The site on the KH type-2 domain of the GTPase Era from Fusobacterium nucleatum subsp. nucleatum posed a problem of mixed chemistry. Its helices and strands formed a surface rich in isoleucine and leucine, bordered by acidic side chains. A binder had to cover the greasy surface while accommodating those charges.

Target: TRDEIPHSVAIEIINVERKEGKKDKFDINIYVERDSQKGIIIGKDGKMLKEIGVEARKEIEELLGEKIYLGLWVKVKD

Starting minibinder: SELKKLKKKLIKKILDDDDDDDDDEIEKYKIIKKFTYELYKEYKGGGDDFVEFISVNIELIVIVFKKN

Predicted structure:
């Protein structure tokens, strides 16, 4: 078995907004344990976090056949 | 990749589930926690796998909540 699975990252939906006739909106927190990990996920000029969001949204929209809003935030756990 | 194969399997489980109790938010979080753990087991720890792991996890969460 593998004992090296990272336990330091958690992902949580913090808000779902559904209104008839409008795109659903999902707001999601990515929790890390340290500021250094936050910097890694955000990346230079926020590029990595943006790419994660674009890739996830693209795949969700392709699967469901509808457009959504997807908001991502990175937080440090206490 | 193995993460992509696992993703497709888990999405199919979510979409094929006939149980009307899926509207229960506590049950949705239990499903997400279970599937996140399965994804962790396939995660190899590389940088490219990390981005994919996060993206797949986000996708599964959204699909669980969007299904309803």

The verdicts on binding rest on predicted structures, and neither was measured. Each mutant was made from the best design so far, the parent sequence, and compared with it. Residues belong to the binder unless identified as the target's.

## Mutant 1

Tyr40Lys, in helix 2, outperformed the starting design in silico and became the parent sequence. Tyrosine had rested against target Ile5 and Pro6, hydrogen bonding to the latter's backbone. Lysine instead bonded to the backbone of target His7 and Val9, so a flexible donor may have suited these exposed carbonyls.

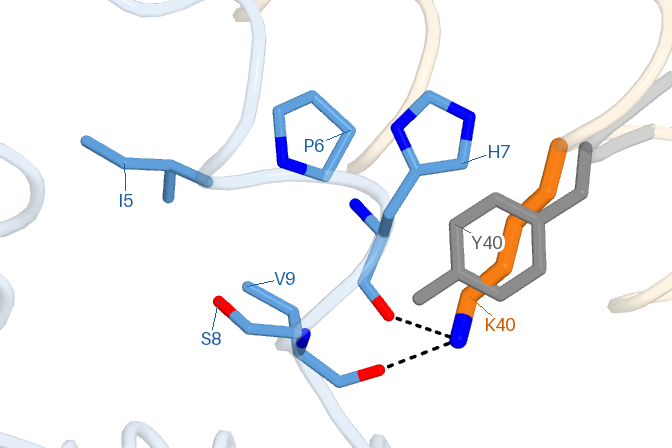
Tyr40Lys beside target Ile5, Pro6, His7 and Val9, with the old side chain gray, the new one orange and target residues blue. In every panel, a dashed line is a polar contact in that particular model; the description keeps to bonds found in a majority of the models.

## Mutant 2

Tyr43Val with Lys66Phe was predicted to bind far worse, and yielded no reliable pose. Loop residue Tyr43 had touched target Pro6, while Lys66, in helix 3, had formed salt bridges with target Asp24 and Glu66. Phenylalanine cannot pair with acids, though either change could have been responsible.

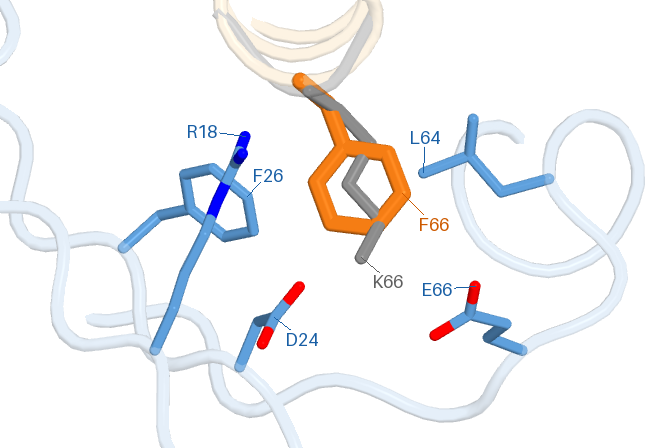
Lys66Phe near target Asp24, Phe26, Leu64 and Glu66.

## Mutant 3

The combination of Tyr43Met, Val51Arg and Val62Ala underperformed in silico. Met43 still touched target Pro6, and Ala62 still met target Phe26 and Ile60. Arg51 even added salt bridges to target Glu51 and Glu55. Perhaps these did not compensate for alanine's smaller hydrophobic surface.

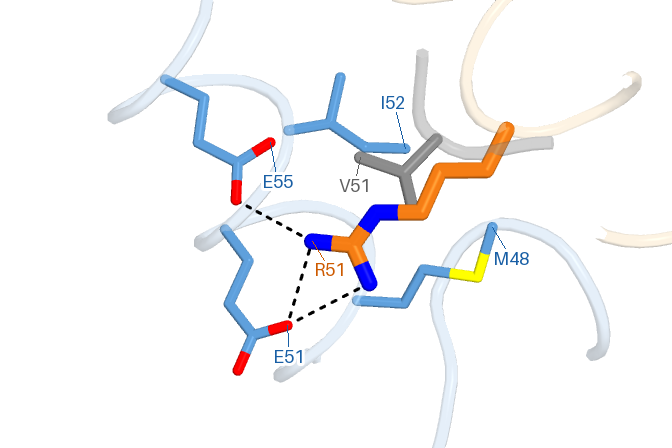
Val51Arg among target Met48, Glu51, Ile52 and Glu55.

## Mutant 4

Lys40Val, Phe50Val and Lys66Leu together fell far below the parent sequence in silico. No dependable pose emerged. The changes removed a hydrogen bond donor, a ring lying against target Ile41 and a charge partner for two target acids, each a plausible cost.

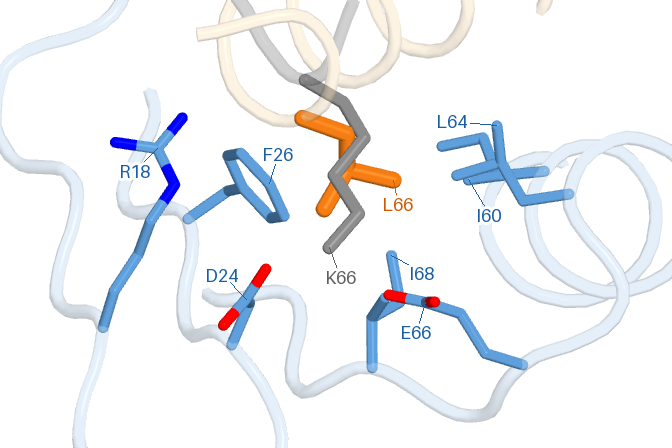
Lys66Leu, laid onto the earlier design's pose, near target Asp24, Phe26 and Glu66.

## Mutant 5

Ser55Ile, Asn57Gln and Ile58Val, all in helix 3, left predicted binding about level, and were not kept. Ile55 settled against target Ile52 and Ala56, which serine had only grazed. Gln57 drew back from target Ile11, and Val58 traded target Ile28 for Ile11. Gains and losses may have cancelled.

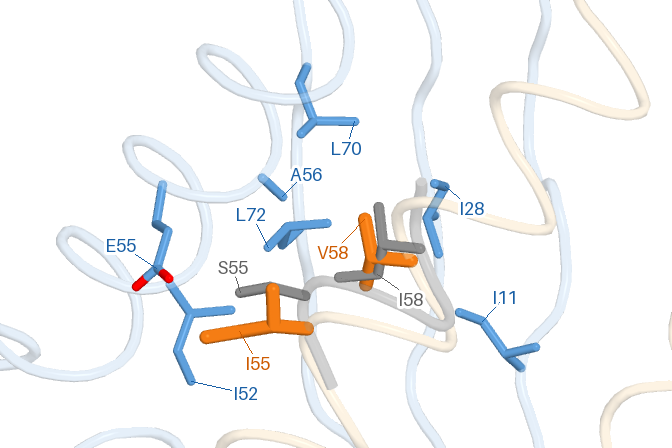
Ile58Val and Ser55Ile with target Ile11, Ile28, Ile52, Ala56, Leu70 and Leu72.

## Mutant 6

With Lys40Tyr, Phe50Ile and Glu59Lys, predicted binding was much worse. No convincing pose was found, although Lys59 might have paired with target Glu59. The starting design had docked with Tyr40, so that reversal alone seemed an insufficient explanation.

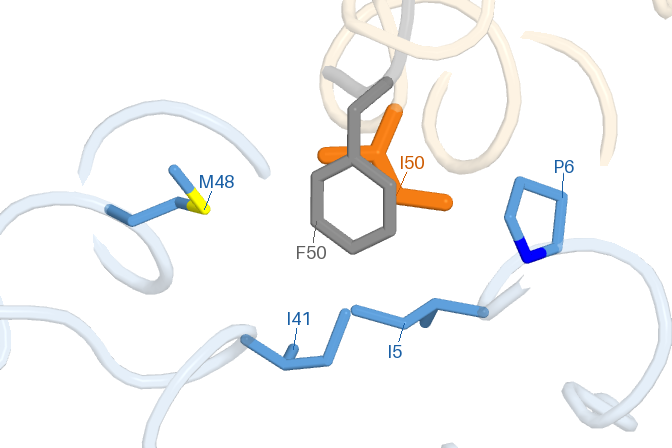
Phe50Ile near target Ile5, Pro6, Ile41 and Met48.

## Mutant 7

The single loop change Gly45Asn underperformed by a wide margin in silico. Neither residue touched the target consistently, and the small shifts elsewhere did not explain the result. The loop may have needed glycine's backbone freedom.

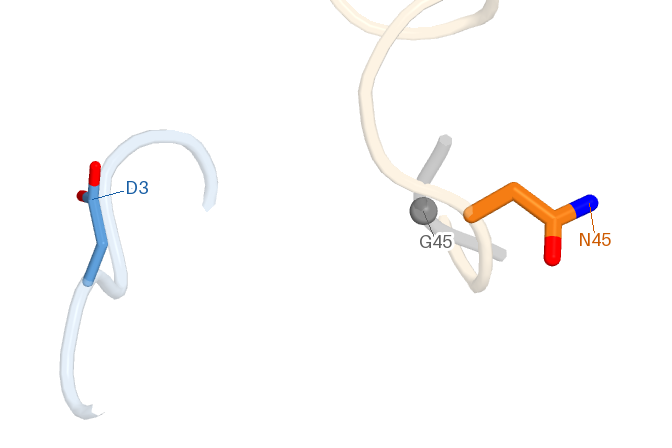
Gly45Asn with target Asp3.

## Mutant 8

Glu59Ile, in helix 3, made little difference to predicted binding, so the parent sequence stayed. Glutamate had sat near the like charge of target Glu59. Isoleucine removed that pairing and lay against target Ala56, Glu59 and Ile60. Losses elsewhere, of Tyr29 from target Ile13 and Ile63 from target Leu63, possibly offset this.

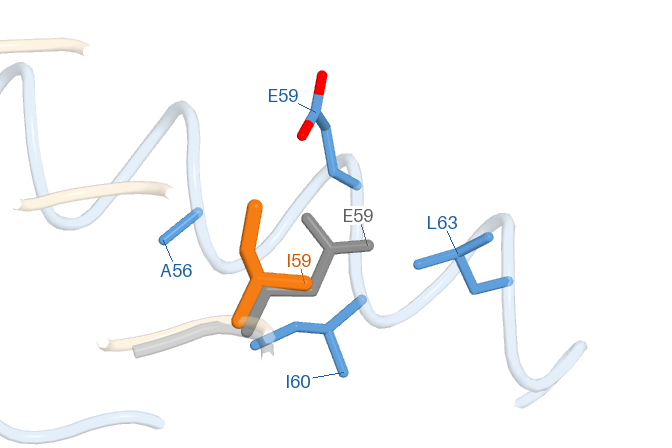
Glu59Ile against target Ala56, Glu59, Ile60 and Leu63.

## Mutant 9

Ile58Trp plus Phe65Leu was expected to bind far worse, with no trustworthy pose. Ile58 had nestled among target Ile28, Ala56, Leu70 and Leu72, where tryptophan was probably too large. Phe65 had covered target Ile13, so losing its ring could also have mattered.

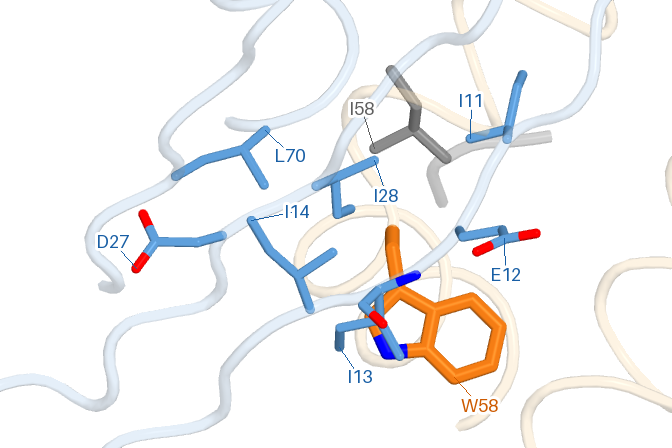
Ile58Trp, laid onto the earlier design's pose, near target Ile11, Ile13, Ile28 and Leu70.

## Mutant 10

Pairing Gly47Pro with Glu59Ile outperformed the parent sequence in silico, and both changes were carried forward. Ile59 made the same contacts as in mutant 8, which pointed to proline, alone or in combination, as the difference. Position 47 had no stable target contact before or after. Proline may instead have stiffened the start of helix 3.

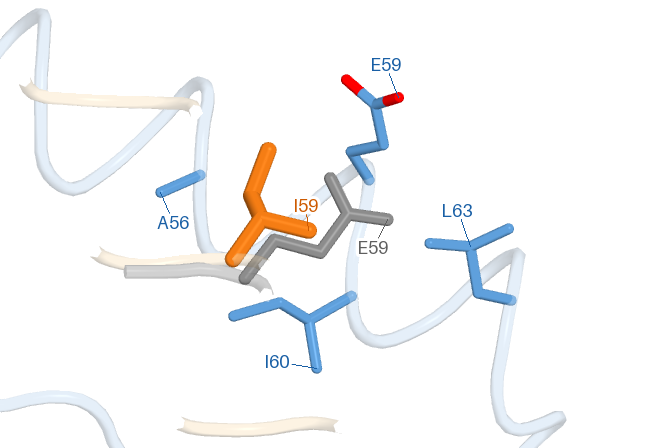
Glu59Ile beside target Ala56, Glu59, Ile60 and Leu63.

## Mutant 11

Asn57Leu and Ile59Phe gave a mutant predicted to bind worse. Leu57 only brushed target Ile11, which asparagine had contacted properly. Phe59 reached target Leu63 but left Ala56. Larger hydrophobic groups apparently fitted no better here.

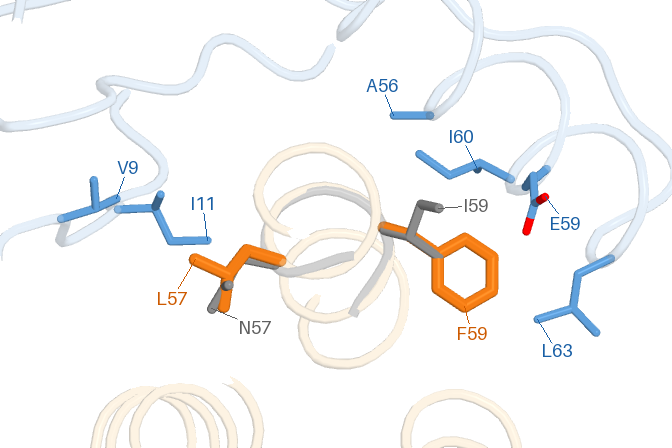
Ile59Phe and Asn57Leu with target Val9, Ile11, Ala56, Ile60 and Leu63.

## Mutant 12

Ile11Asn with Ile54Val underperformed heavily in silico. The pose shifted, and polar Asn11, in helix 1, lost isoleucine's contact with target Leu63. The shorter Val54 kept target Ile52 but lost Val9. Both changes withdrew hydrophobic surface, a likely cost.

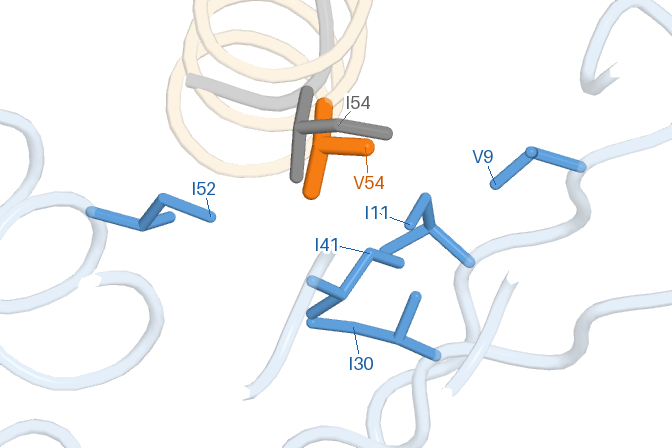
Ile54Val among target Val9, Ile11, Ile30, Ile41 and Ile52.

## Mutant 13

Ser55Ala and Ile61Val roughly matched the parent sequence in silico, and were not adopted. Ala55 touched target Glu55 and Ala56, where serine had made only glancing contacts. Val61 lost target Glu12 but retained Ile11 and Ile13, which may explain why the trimming was tolerated.

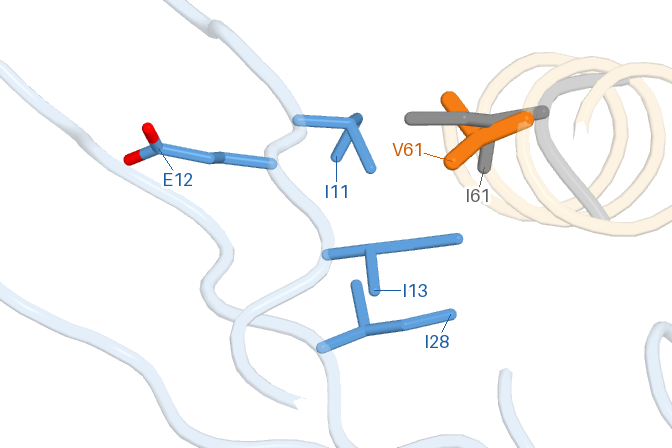
Ile61Val beside target Ile11, Glu12, Ile13 and Ile28.

## Mutant 14

For Phe50Leu, Ile58Tyr and Val62Phe, the prediction was far worse binding. No credible pose remained. Phe50 had covered target Ile40, Ile41 and Met48. Ile58 had fitted against target Ala56, Leu70 and Leu72, and Val62 against target Phe26 and Ile60, so rings at those two positions probably crowded the interface.

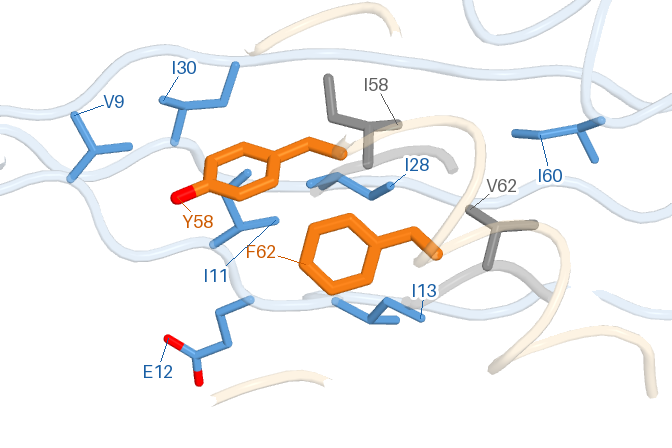
Ile58Tyr and Val62Phe, laid onto the earlier design's pose, near target Ile11, Ile13, Ile28 and Ile60.

## Mutant 15

Tyr29Lys combined with Ile63Val was predicted to bind much worse. In helix 2, Lys29 gave up tyrosine's contact with target Glu12 and its hydrogen bond to the backbone of target Ile13. Val63 scarcely reached target Leu64, which isoleucine had leaned on. This mutant could not separate the two losses.

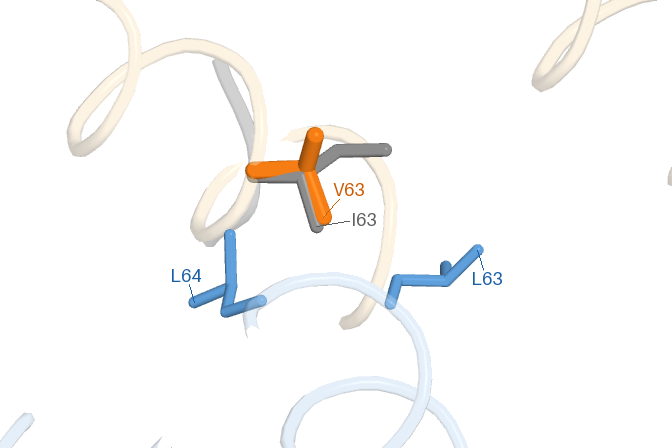
Ile63Val beside target Leu63 and Leu64.

## Mutant 16

Tyr29Lys, Val51Phe and Ser55Ile outperformed the parent sequence in silico and replaced it. Phe51 extended valine's contact with target Met48 to Ile52, and Ile55 lay against target Ile52, Glu55 and Ala56. Fuller coverage of this helix plausibly helped, though no change was isolated. Lys29 only skimmed target Ile13, suggesting that tyrosine was dispensable and casting suspicion on Ile63Val in mutant 15.

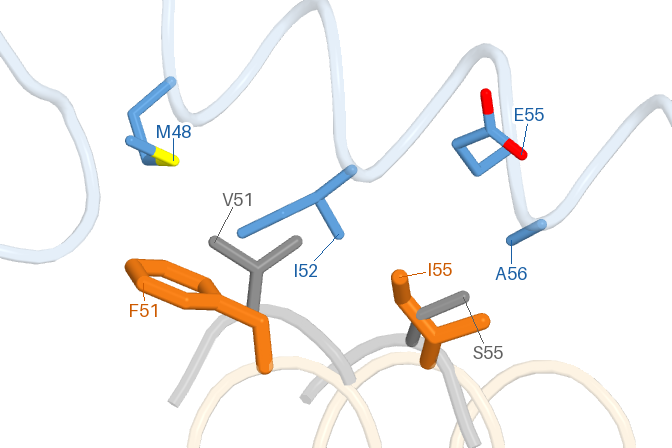
Val51Phe and Ser55Ile against target Met48, Ile52, Glu55 and Ala56.

## Mutant 17

Phe53Tyr with Ile63Val greatly underperformed in silico. The binder adopted a different pose, with Val63 leaving target Leu64 for Val9 and Ile52. Tyr53 lost phenylalanine's faint contact with target Pro6. Shortening Ile63 again accompanied a steep decline, though it was never tested alone.

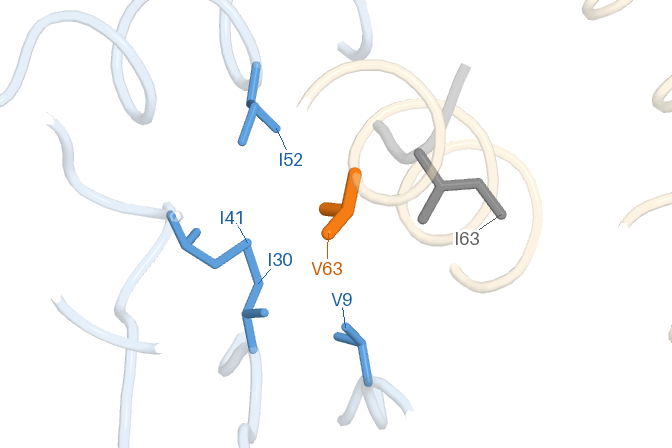
Ile63Val, with the old binder laid onto the new pose, near target Val9, Ile30, Ile41 and Ile52.

## The resulting design

Mutant 16 was the best overall, with a confidently modelled interface and far better predicted binding than the start. It carried Tyr29Lys, Tyr40Lys, Gly47Pro, Val51Phe, Ser55Ile and Glu59Ile.

Final minibinder: SELKKLKKKLIKKILDDDDDDDDDEIEKKKIIKKFTYELKKEYKGGPDDFFEFIIVNIILIVIVFKKN

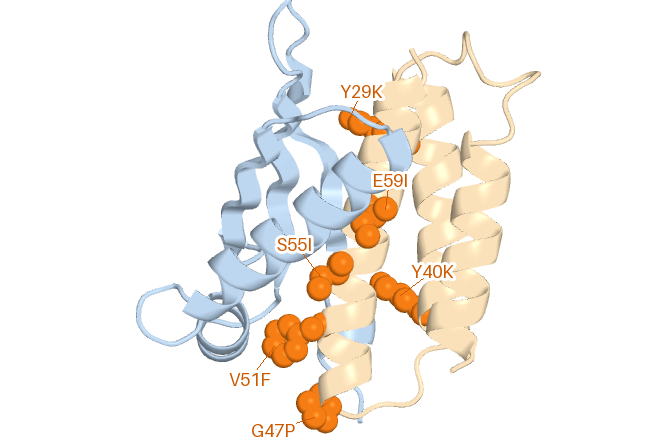
The final complex, with the target pale blue, the binder pale orange and side chains that differ from the start as orange spheres.

The predictions favored a hydrophobic face on helix 3, sized to the target. Phe50 and Phe51 covered the region around target Ile41, Met48 and Ile52, while Phe65 covered target Ile13 and Val16. Between them, branched aliphatic residues at 54, 55, 58, 59, 61, 62 and 63 carried most of the interface, with Ile11 of helix 1 on target Leu63. At the edges, the models favored Lys40 beside target Pro6 and His7, and retained Lys66 against target Asp24 and Glu66 and Lys7 against target Glu59. Away from the interface, they favored Gly45 and Pro47.

Gly45Asn was the only change predicted to be harmful on its own. Evidence from combined changes also argued against aromatic rings at 58, 59 or 62, smaller residues at 50, 54 or 63, a polar residue at 11, and loss of the positive charge at 66.